The target is a phage protein from Staphylococcus.

Target sequence: MLTTIKQSDNNVKYNKQKNRITVQALTTDKPVEMGTTQTVDPNYQTFKTYELDNNVFQALKDNDNLCVMLDNNKDSNILASIHRGNLTVVVNKGLYGLSIEVDDKPIMQEFIKLVQQNKVKSVQIYTDEVTSMNKLIEKIGKIKAISINTR

Starting binder sequence: MTLKELVKLAGKGKVKLKGVNFEMGLETDENGKKWLWFRDLDDDDPDAEHYIPLSSAVNKFKRYL

Computed backbone of the complex, before any changes:
């Protein structure tokens, strides 16, 4: 069972000169919505709102199988992965960020267009475990996948 | 570029690859896993620390050969 953590209104930038898209996937200055894969009912969402501890990202380096999808599309349409070398993670105090190298694949070209049109609405992570107390997320386990959502 | 060559570059601390100024280092986490961290010093956010597993870092830096 995976836990999902979603944050909306993410900062997303396309830098054409560096051939790169950067995404602020989670920031501790905004709340997140947390649920489980068993609770994703399109007619009735059971997500609950949490705050993130300021130090929650200190331990998140060990995500070497991480991939990034567009709109939860798991098939051959991933945007980037650590293994491919076109994804790196930026971890600062209060930020879990993604650096995605742009390629010429059709899914990436569509993603660029969506970024330029300000269509990114949220970023959702899938993790194996979350430790929380009193609506404060204190620890996030391994991040298994990330979806950049446009709807 | 081979992994051995990349490790040697990271050991220098600051390197220039294809005109881009990087700061690099190796880091071992609490589980013994090795990471490359780097900063792109010519970037809009030169203080941003990027992390990639050392085993995947060769693919990341291929374009700088």
């Amino acid at each position: 069972m995976l836990t999902t953590i979603k944050q909306s209104d993410n900062n997303v930038k396309y830098n054409k000169q560096k051939n790169r898209i950067t995404v602020q996937a989670l920031t501790t200055d905004k709340p997140v919505e947390m649920g489980t894969t068993q609770t994703v009912d399109p007619n009735y969402q059971t997500f609950k709102t949490y705050e993130l501890d300021n130090n929650v990202f200190q331990a998140l380096k060990d995500n070497d199988n991480l991939c990034v999808m567009l709109d939860n599309n798991k098939d051959s349409n991933i945007l980037a992965s650590i293994h491919r070398g076109n994804l790196t993670v930026v971890v600062n105090k209060g930020l879990y960020g993604l650096s995605i190298e742009v390629d010429d694949k059709p899914i990436m070209q569509e993603f660029i267009k969506l970024v330029q049109q300000n269509k990114v609405k949220s970023v959702q992570i899938y993790t194996d475990e979350v430790t929380s107390m009193n609506k404060l997320i204190e620890k996030i386990g391994k991040i298994k996948a990330i979806s950049i959502n446009t709807r | 570029m081979t992994l051995k060559e990349l490790v040697k570059l990271a050991g220098k601390g600051k390197v220039k690859l294809k005109g881009v100024n990087f700061e690099m280092g190796l880091e071992t986490d609490e589980n013994g896993k090795k990471w490359l961290w780097f900063r792109d010093l010519d970037d809009d956010d030169p203080d941003a620390e990027h992390y990639i597993p050392l085993s995947s870092a060769v693919n990341k830096f291929k374009r700088y050969l």

All structures and binding outcomes here are computed predictions, and none has been measured in an experiment.

## Round 1: K33E/R63Y

The starting binder, our first working design, has no reliable placement on the target, so its contacts are unknown. Is K33E/R63Y, which reverses a charge in its third strand and puts an aromatic ring in its second helix, neutral for binding?

Prediction: No, it's detrimental. The placement stays uncertain, and neither substitution can be blamed individually.

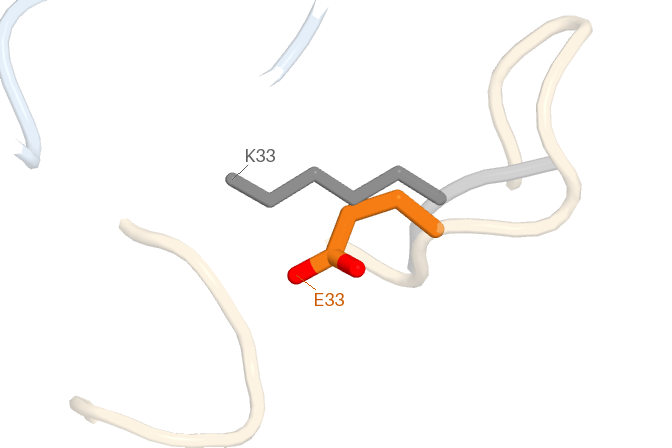
K33E, with the old side chain gray and the new one orange; target residues, blue in close-ups, are too distant to appear here. The close-ups each come from a single predicted structure, whose polar contacts are dashed; the discussion ignores those that don't recur across predictions.

## Round 2: I52Y/K60L

I52Y enlarges a side chain in the binder's fourth strand, while K60L makes a charged position in the second helix hydrophobic. Does the pair undermine the working design?

Prediction: Yes, it does. There are no dependable contacts to explain why, and the pair is dropped.

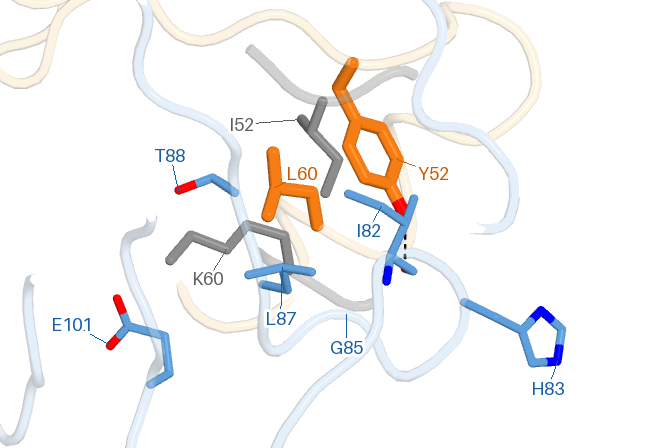
I52Y/K60L, with target residues including I82, G85, T88 and E101.

## Round 3: A48N

Binder A48 lies in a loop. Is the design improved by A48N, which trades a methyl group for a polar amide?

Prediction: It appears not; binding worsens. The binder still lacks a clear position, leaving the cause open.

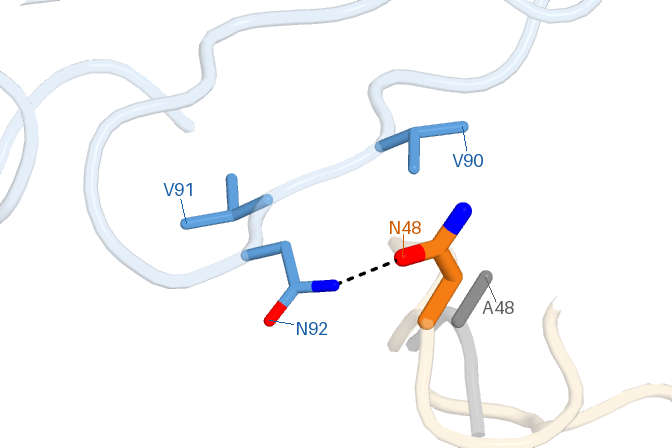
A48N beside target V90, V91 and N92.

## Round 4: D44T

D44T replaces a negative charge in a binder loop with a small, branched alcohol. Is that a neutral change?

Prediction: No, it's detrimental. Without a trustworthy complex, the loss cannot be traced to a contact.

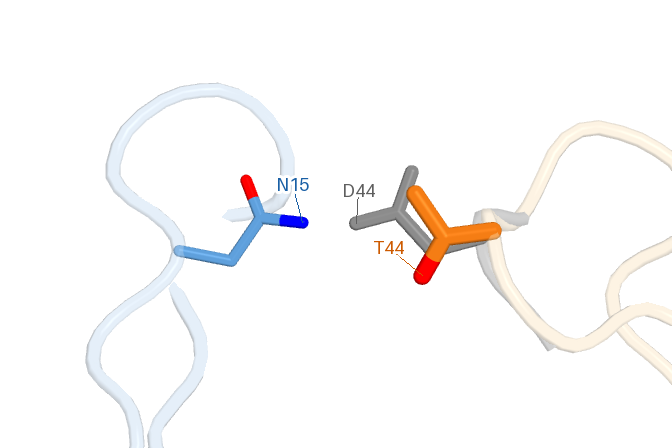
D44T beside target N15.

## Round 5: I52V

I52V shortens the binder's fourth-strand isoleucine by one carbon. Does this set the working design back?

Prediction: Yes, it does. Valine generally suits strands, and the uncertain placement offers no explanation.

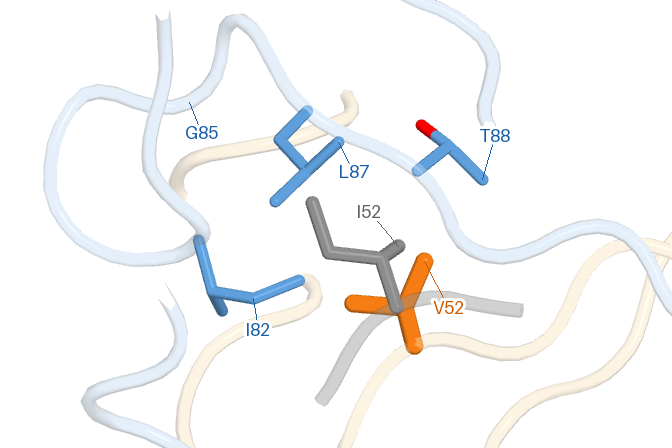
I52V with target I82, G85, L87 and T88.

## Round 6: P53Y

Next along that strand, P53Y exchanges a rigid proline for a large aromatic residue. Is the binder improved?

Prediction: It appears not; binding worsens. Again no interface can be read, and the starting sequence remains the working design.

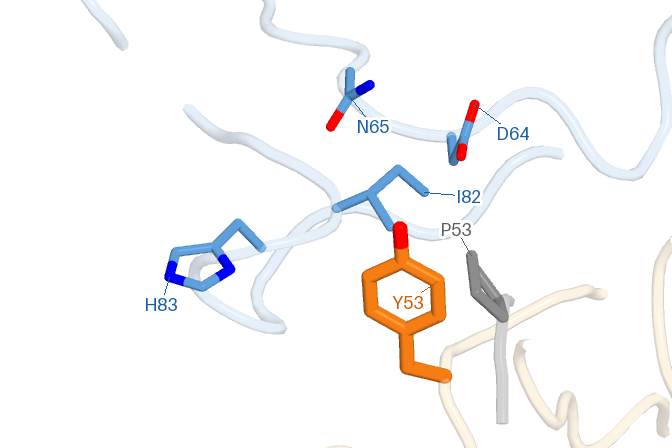
P53Y with target D64, N65, I82 and H83.

## Round 7: K60L

K60L now comes alone, replacing the flexible, charged lysine in the binder's second helix with leucine. Is it neutral as far as binding goes?

Prediction: No, it's highly beneficial. The binder takes up a well-defined position, with L60 resting against target G85 and T88. Leucine probably suits this uncharged patch because it is less costly to bury than lysine. Round 2 differed only by also carrying I52Y, so that tyrosine evidently cancels the benefit. K60L enters the working design.

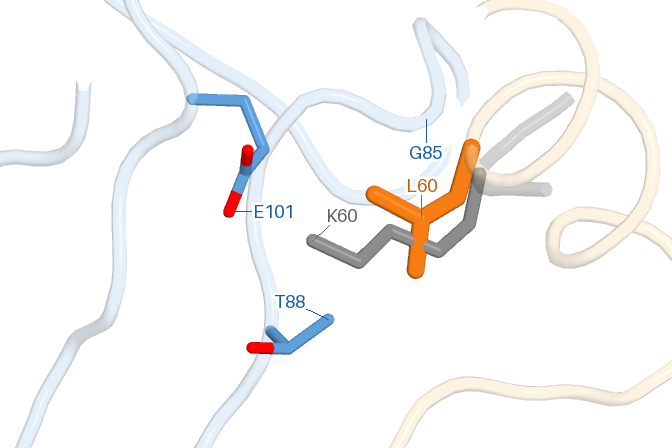
K60L with target G85, T88 and E101.

## Round 8: E27D/L60I

Binder E27, in the second strand, forms a salt bridge with target K61, while binder L60 lies against target G85 and T88. Does E27D/L60I undermine what the working design does well?

Prediction: Yes, severely. The binder's position becomes uncertain again. The shorter aspartate may fail to reach the lysine, or isoleucine, which branches nearer the backbone, may fit the helix poorly.

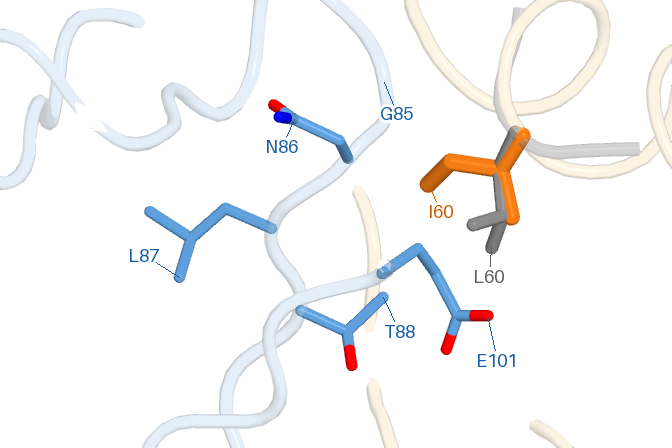
L60I overlaid on the working design's pose, near target G85, T88 and E101.

## Round 9: H50F/N59S

In the binder's fourth strand, H50 hydrogen-bonds to target T88 and nestles against T88 and V90. In its second helix, N59 hydrogen-bonds to the backbone of target H83. Is the binder improved by H50F/N59S?

Prediction: It appears not; binding worsens sharply. No reliable complex remains. Phenylalanine cannot make histidine's hydrogen bond, and serine may be too short to make asparagine's, so either could be responsible.

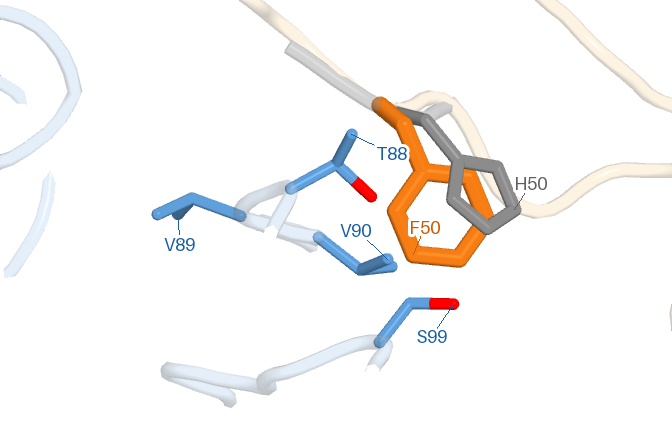
H50F overlaid on the working design's pose, near target T88, V89 and V90.

## Round 10: E27Y/I52Y

Binder E27 pairs with target K61, and binder I52 sits against target I82 and T88. Is E27Y/I52Y a neutral change?

Prediction: No, it's very detrimental. The binder loses its defined placement. Tyrosine cannot form a salt bridge at position 27 and may crowd position 52, which would agree with round 2.

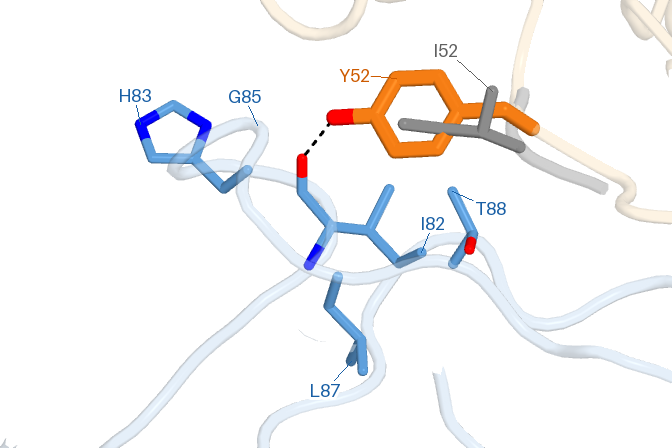
I52Y with target residues including I82, L87 and T88.

## Round 11: Y51R/N59T

Binder Y51, in the fourth strand, leans on target K61 and shares a backbone hydrogen bond with target V89. Binder N59 bonds to the backbone of target H83. Does Y51R/N59T undermine the working design?

Prediction: Yes, badly. The complex becomes uncertain. Arginine may be repelled by the target's lysine, or threonine may miss the bond to H83; the two effects are not separated.

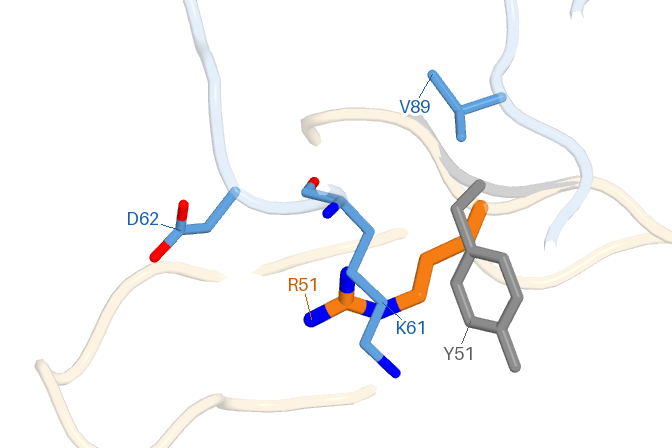
Y51R overlaid on the working design's pose, near target K61, D62 and V89.

## Round 12: E49I/L60H

E49, in a binder loop, only grazes target V89, V90 and V91, while binder L60 covers target G85 and T88. Is the binder improved by E49I/L60H?

Prediction: It appears so, and by a wide margin. I49 still only brushes the valines. H60 preserves leucine's contacts, reaches target E101 and hydrogen-bonds to the backbone of target G85. A ring that both packs and bonds is a plausible source of the gain, although neither substitution is tested alone. Both enter the working design.

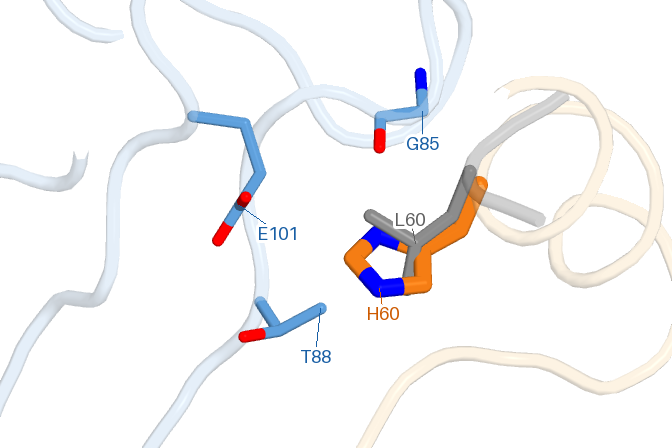
L60H with target G85, T88 and E101.

## Round 13: I52K

Binder I52 now rests against target T88. Is I52K, which puts a positive charge there, neutral for binding?

Prediction: No, it's strongly detrimental. The binder can no longer be placed reliably, perhaps because lysine resists burial. Given the valine and tyrosine results, this position seems to favor a hydrophobic side chain of isoleucine's size.

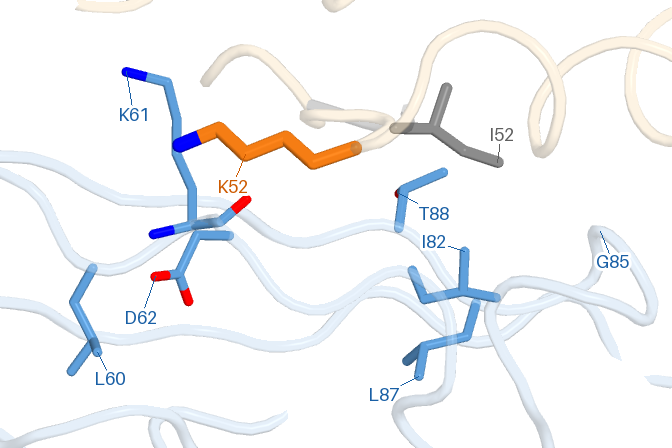
I52K overlaid on the working design's pose, near target K61, I82 and T88.

## Round 14: F38H/P53K

F38, in the binder's third strand, contacts target T88, and binder P53 fits against target D64 and I82. Does F38H/P53K undermine what already works?

Prediction: Yes, greatly. K53 gains a salt bridge with target D64 but leaves I82, and H38 scarcely reaches target T88. The binder shifts, so that its W35 loses target D62 and its D43 and D44 lose their hydrogen bonds to target N15. A new charge pair apparently cannot repay the disturbed fit.

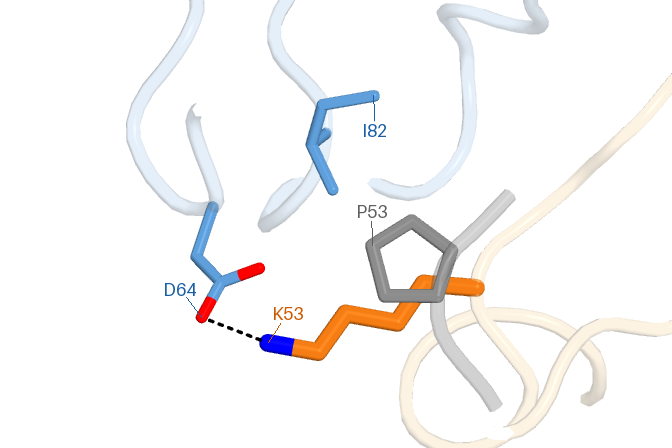
P53K with target D64 and I82.

## Round 15: E27R/H50F

Binder E27 makes its salt bridge with target K61, while binder H50 hydrogen-bonds to target T88 and touches V90. Is the design improved by E27R/H50F?

Prediction: It appears not; binding is far worse. No dependable placement emerges. Arginine would face a like charge, and phenylalanine again removes a hydrogen-bonding group, so both are plausible causes.

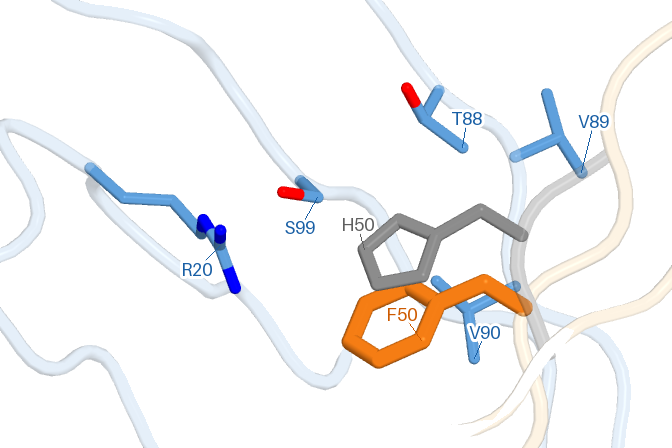
H50F with target residues including R20, T88 and V90.

## Round 16: E27Q/D43W

D43, in a binder loop, hydrogen-bonds to target N15 and forms a salt bridge with target R20, as binder E27 does with target K61. Is E27Q/D43W neutral for binding?

Prediction: No, it's highly detrimental. The binder's position is again unclear. The loss of both negative charges is a likely cause, though tryptophan's bulk may also matter.

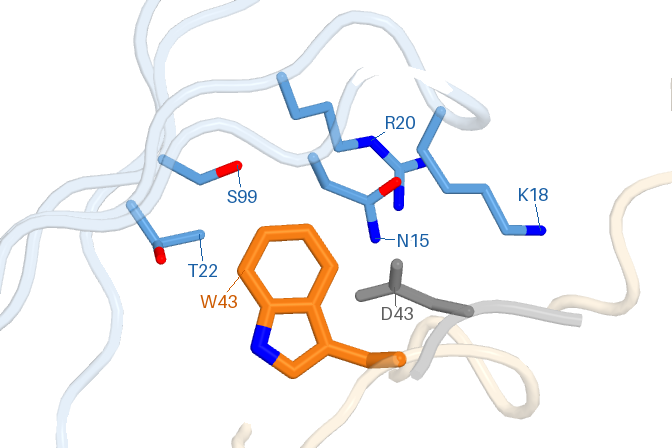
D43W with target residues including N15, K18 and R20.

## Round 17: D40N

D40, in the binder's third strand, forms salt bridges with target K18 and R20. Does D40N, which keeps the shape but removes the charge, undermine the working design?

Prediction: Yes, severely. N40 makes only glancing contact with target R20, and binder D43 loses its hydrogen bond to target N15. Because this substitution comes alone, it is good evidence that the charge itself matters.

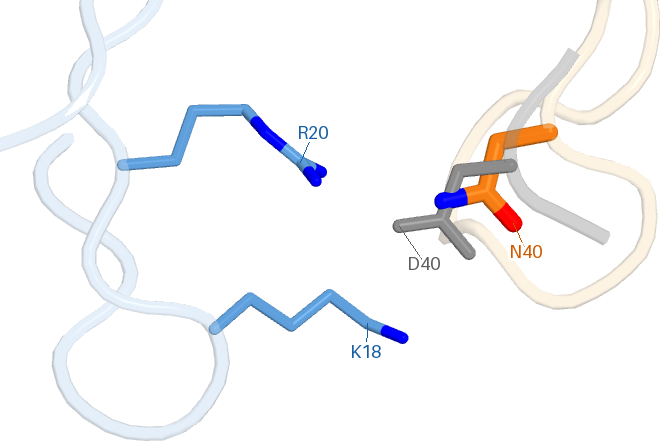
D40N with target K18 and R20.

## Round 18: D44N

In the binder's loop, D44 hydrogen-bonds to target N15. Is the binder improved by D44N, another exchange of acid for amide?

Prediction: It appears not; binding hardly changes. N44 only skims target N15, suggesting that neither the bond nor the charge is essential here. Threonine's setback in round 4 may therefore reflect its shape or the different surrounding sequence. The working design keeps D44.

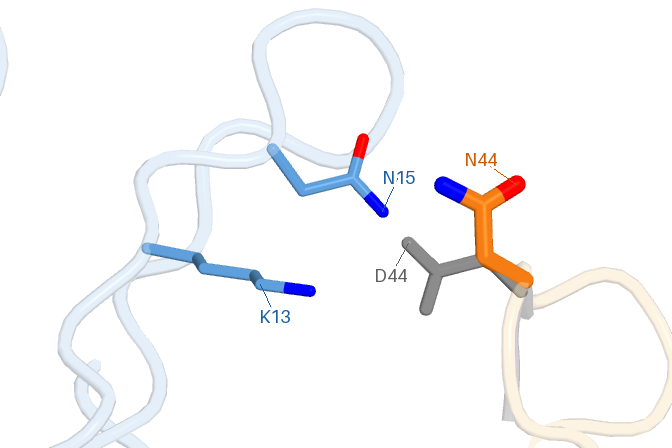
D44N with target K13 and N15.

## Round 19: D40W/D42N

Binder D40 pairs with target K18 and R20, whereas D42, in the adjoining binder loop, hardly meets target K18. Is D40W/D42N a neutral change?

Prediction: No, it's very detrimental. W40 lies against target R20, but the salt bridges from position 40 disappear, as does the bond from binder D43 to target N15. Together with round 17, this suggests that bulk cannot replace the charge, although D42N may contribute.

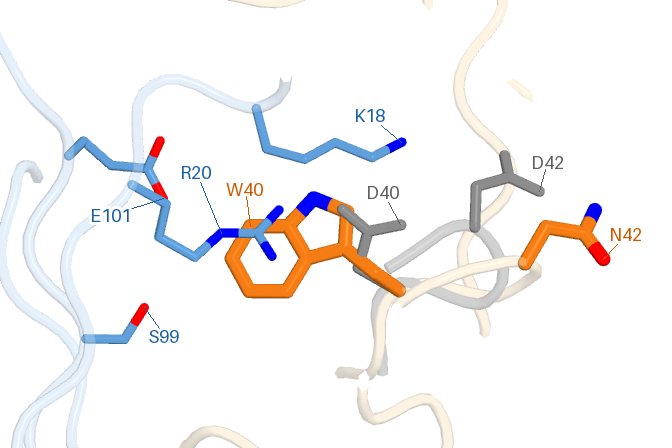
D40W/D42N with target K18, R20, S99 and E101.

## What this target wants from a binder

The best design comes from round 12. It differs from the start by E49I/K60H and is predicted to bind far better.

Final binder sequence: MTLKELVKLAGKGKVKLKGVNFEMGLETDENGKKWLWFRDLDDDDPDAIHYIPLSSAVNHFKRYL

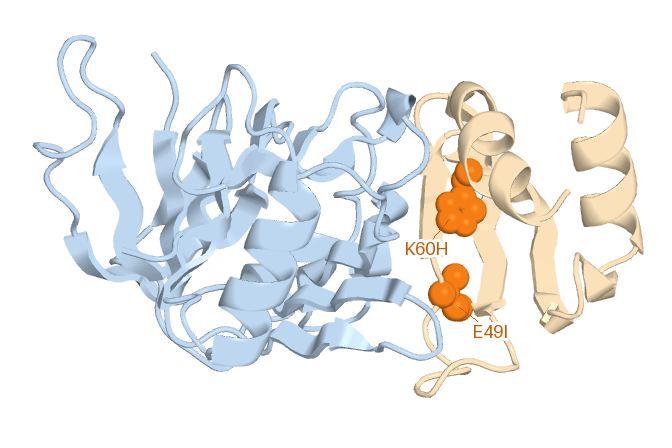
The final complex, with the target pale blue, the binder pale orange and side chains that differ from the start as orange spheres.

The predictions favor a side chain at binder position 60 that settles against target G85 and T88. Leucine does far better than lysine, and histidine, accompanied by I49, does best. Nearby, binder N59 and R63 hydrogen-bond to the target's backbone.

Along the binder's fourth strand, the favored arrangement has a hydrogen-bonding H50 facing target T88, an aromatic Y51 against target K61 with its backbone paired to V89, a medium-sized hydrophobic I52, and a compact P53 against target D64 and I82. The binder's W35 and F38 add aromatic packing.

Around this center, the predictions favor acids opposite the target's positive charges: most clearly binder D40 facing K18 and R20, and probably binder E27 facing K61 and D43 facing R20, though these two are only changed alongside other positions. Binder position 44 tolerates asparagine.

The predictions argue against neutralizing D40, or shrinking, enlarging or charging I52. Less directly, they discourage removing the other salt bridges, giving up the hydrogen bonds of H50 and N59, or trading a snug fit for a new charge pair.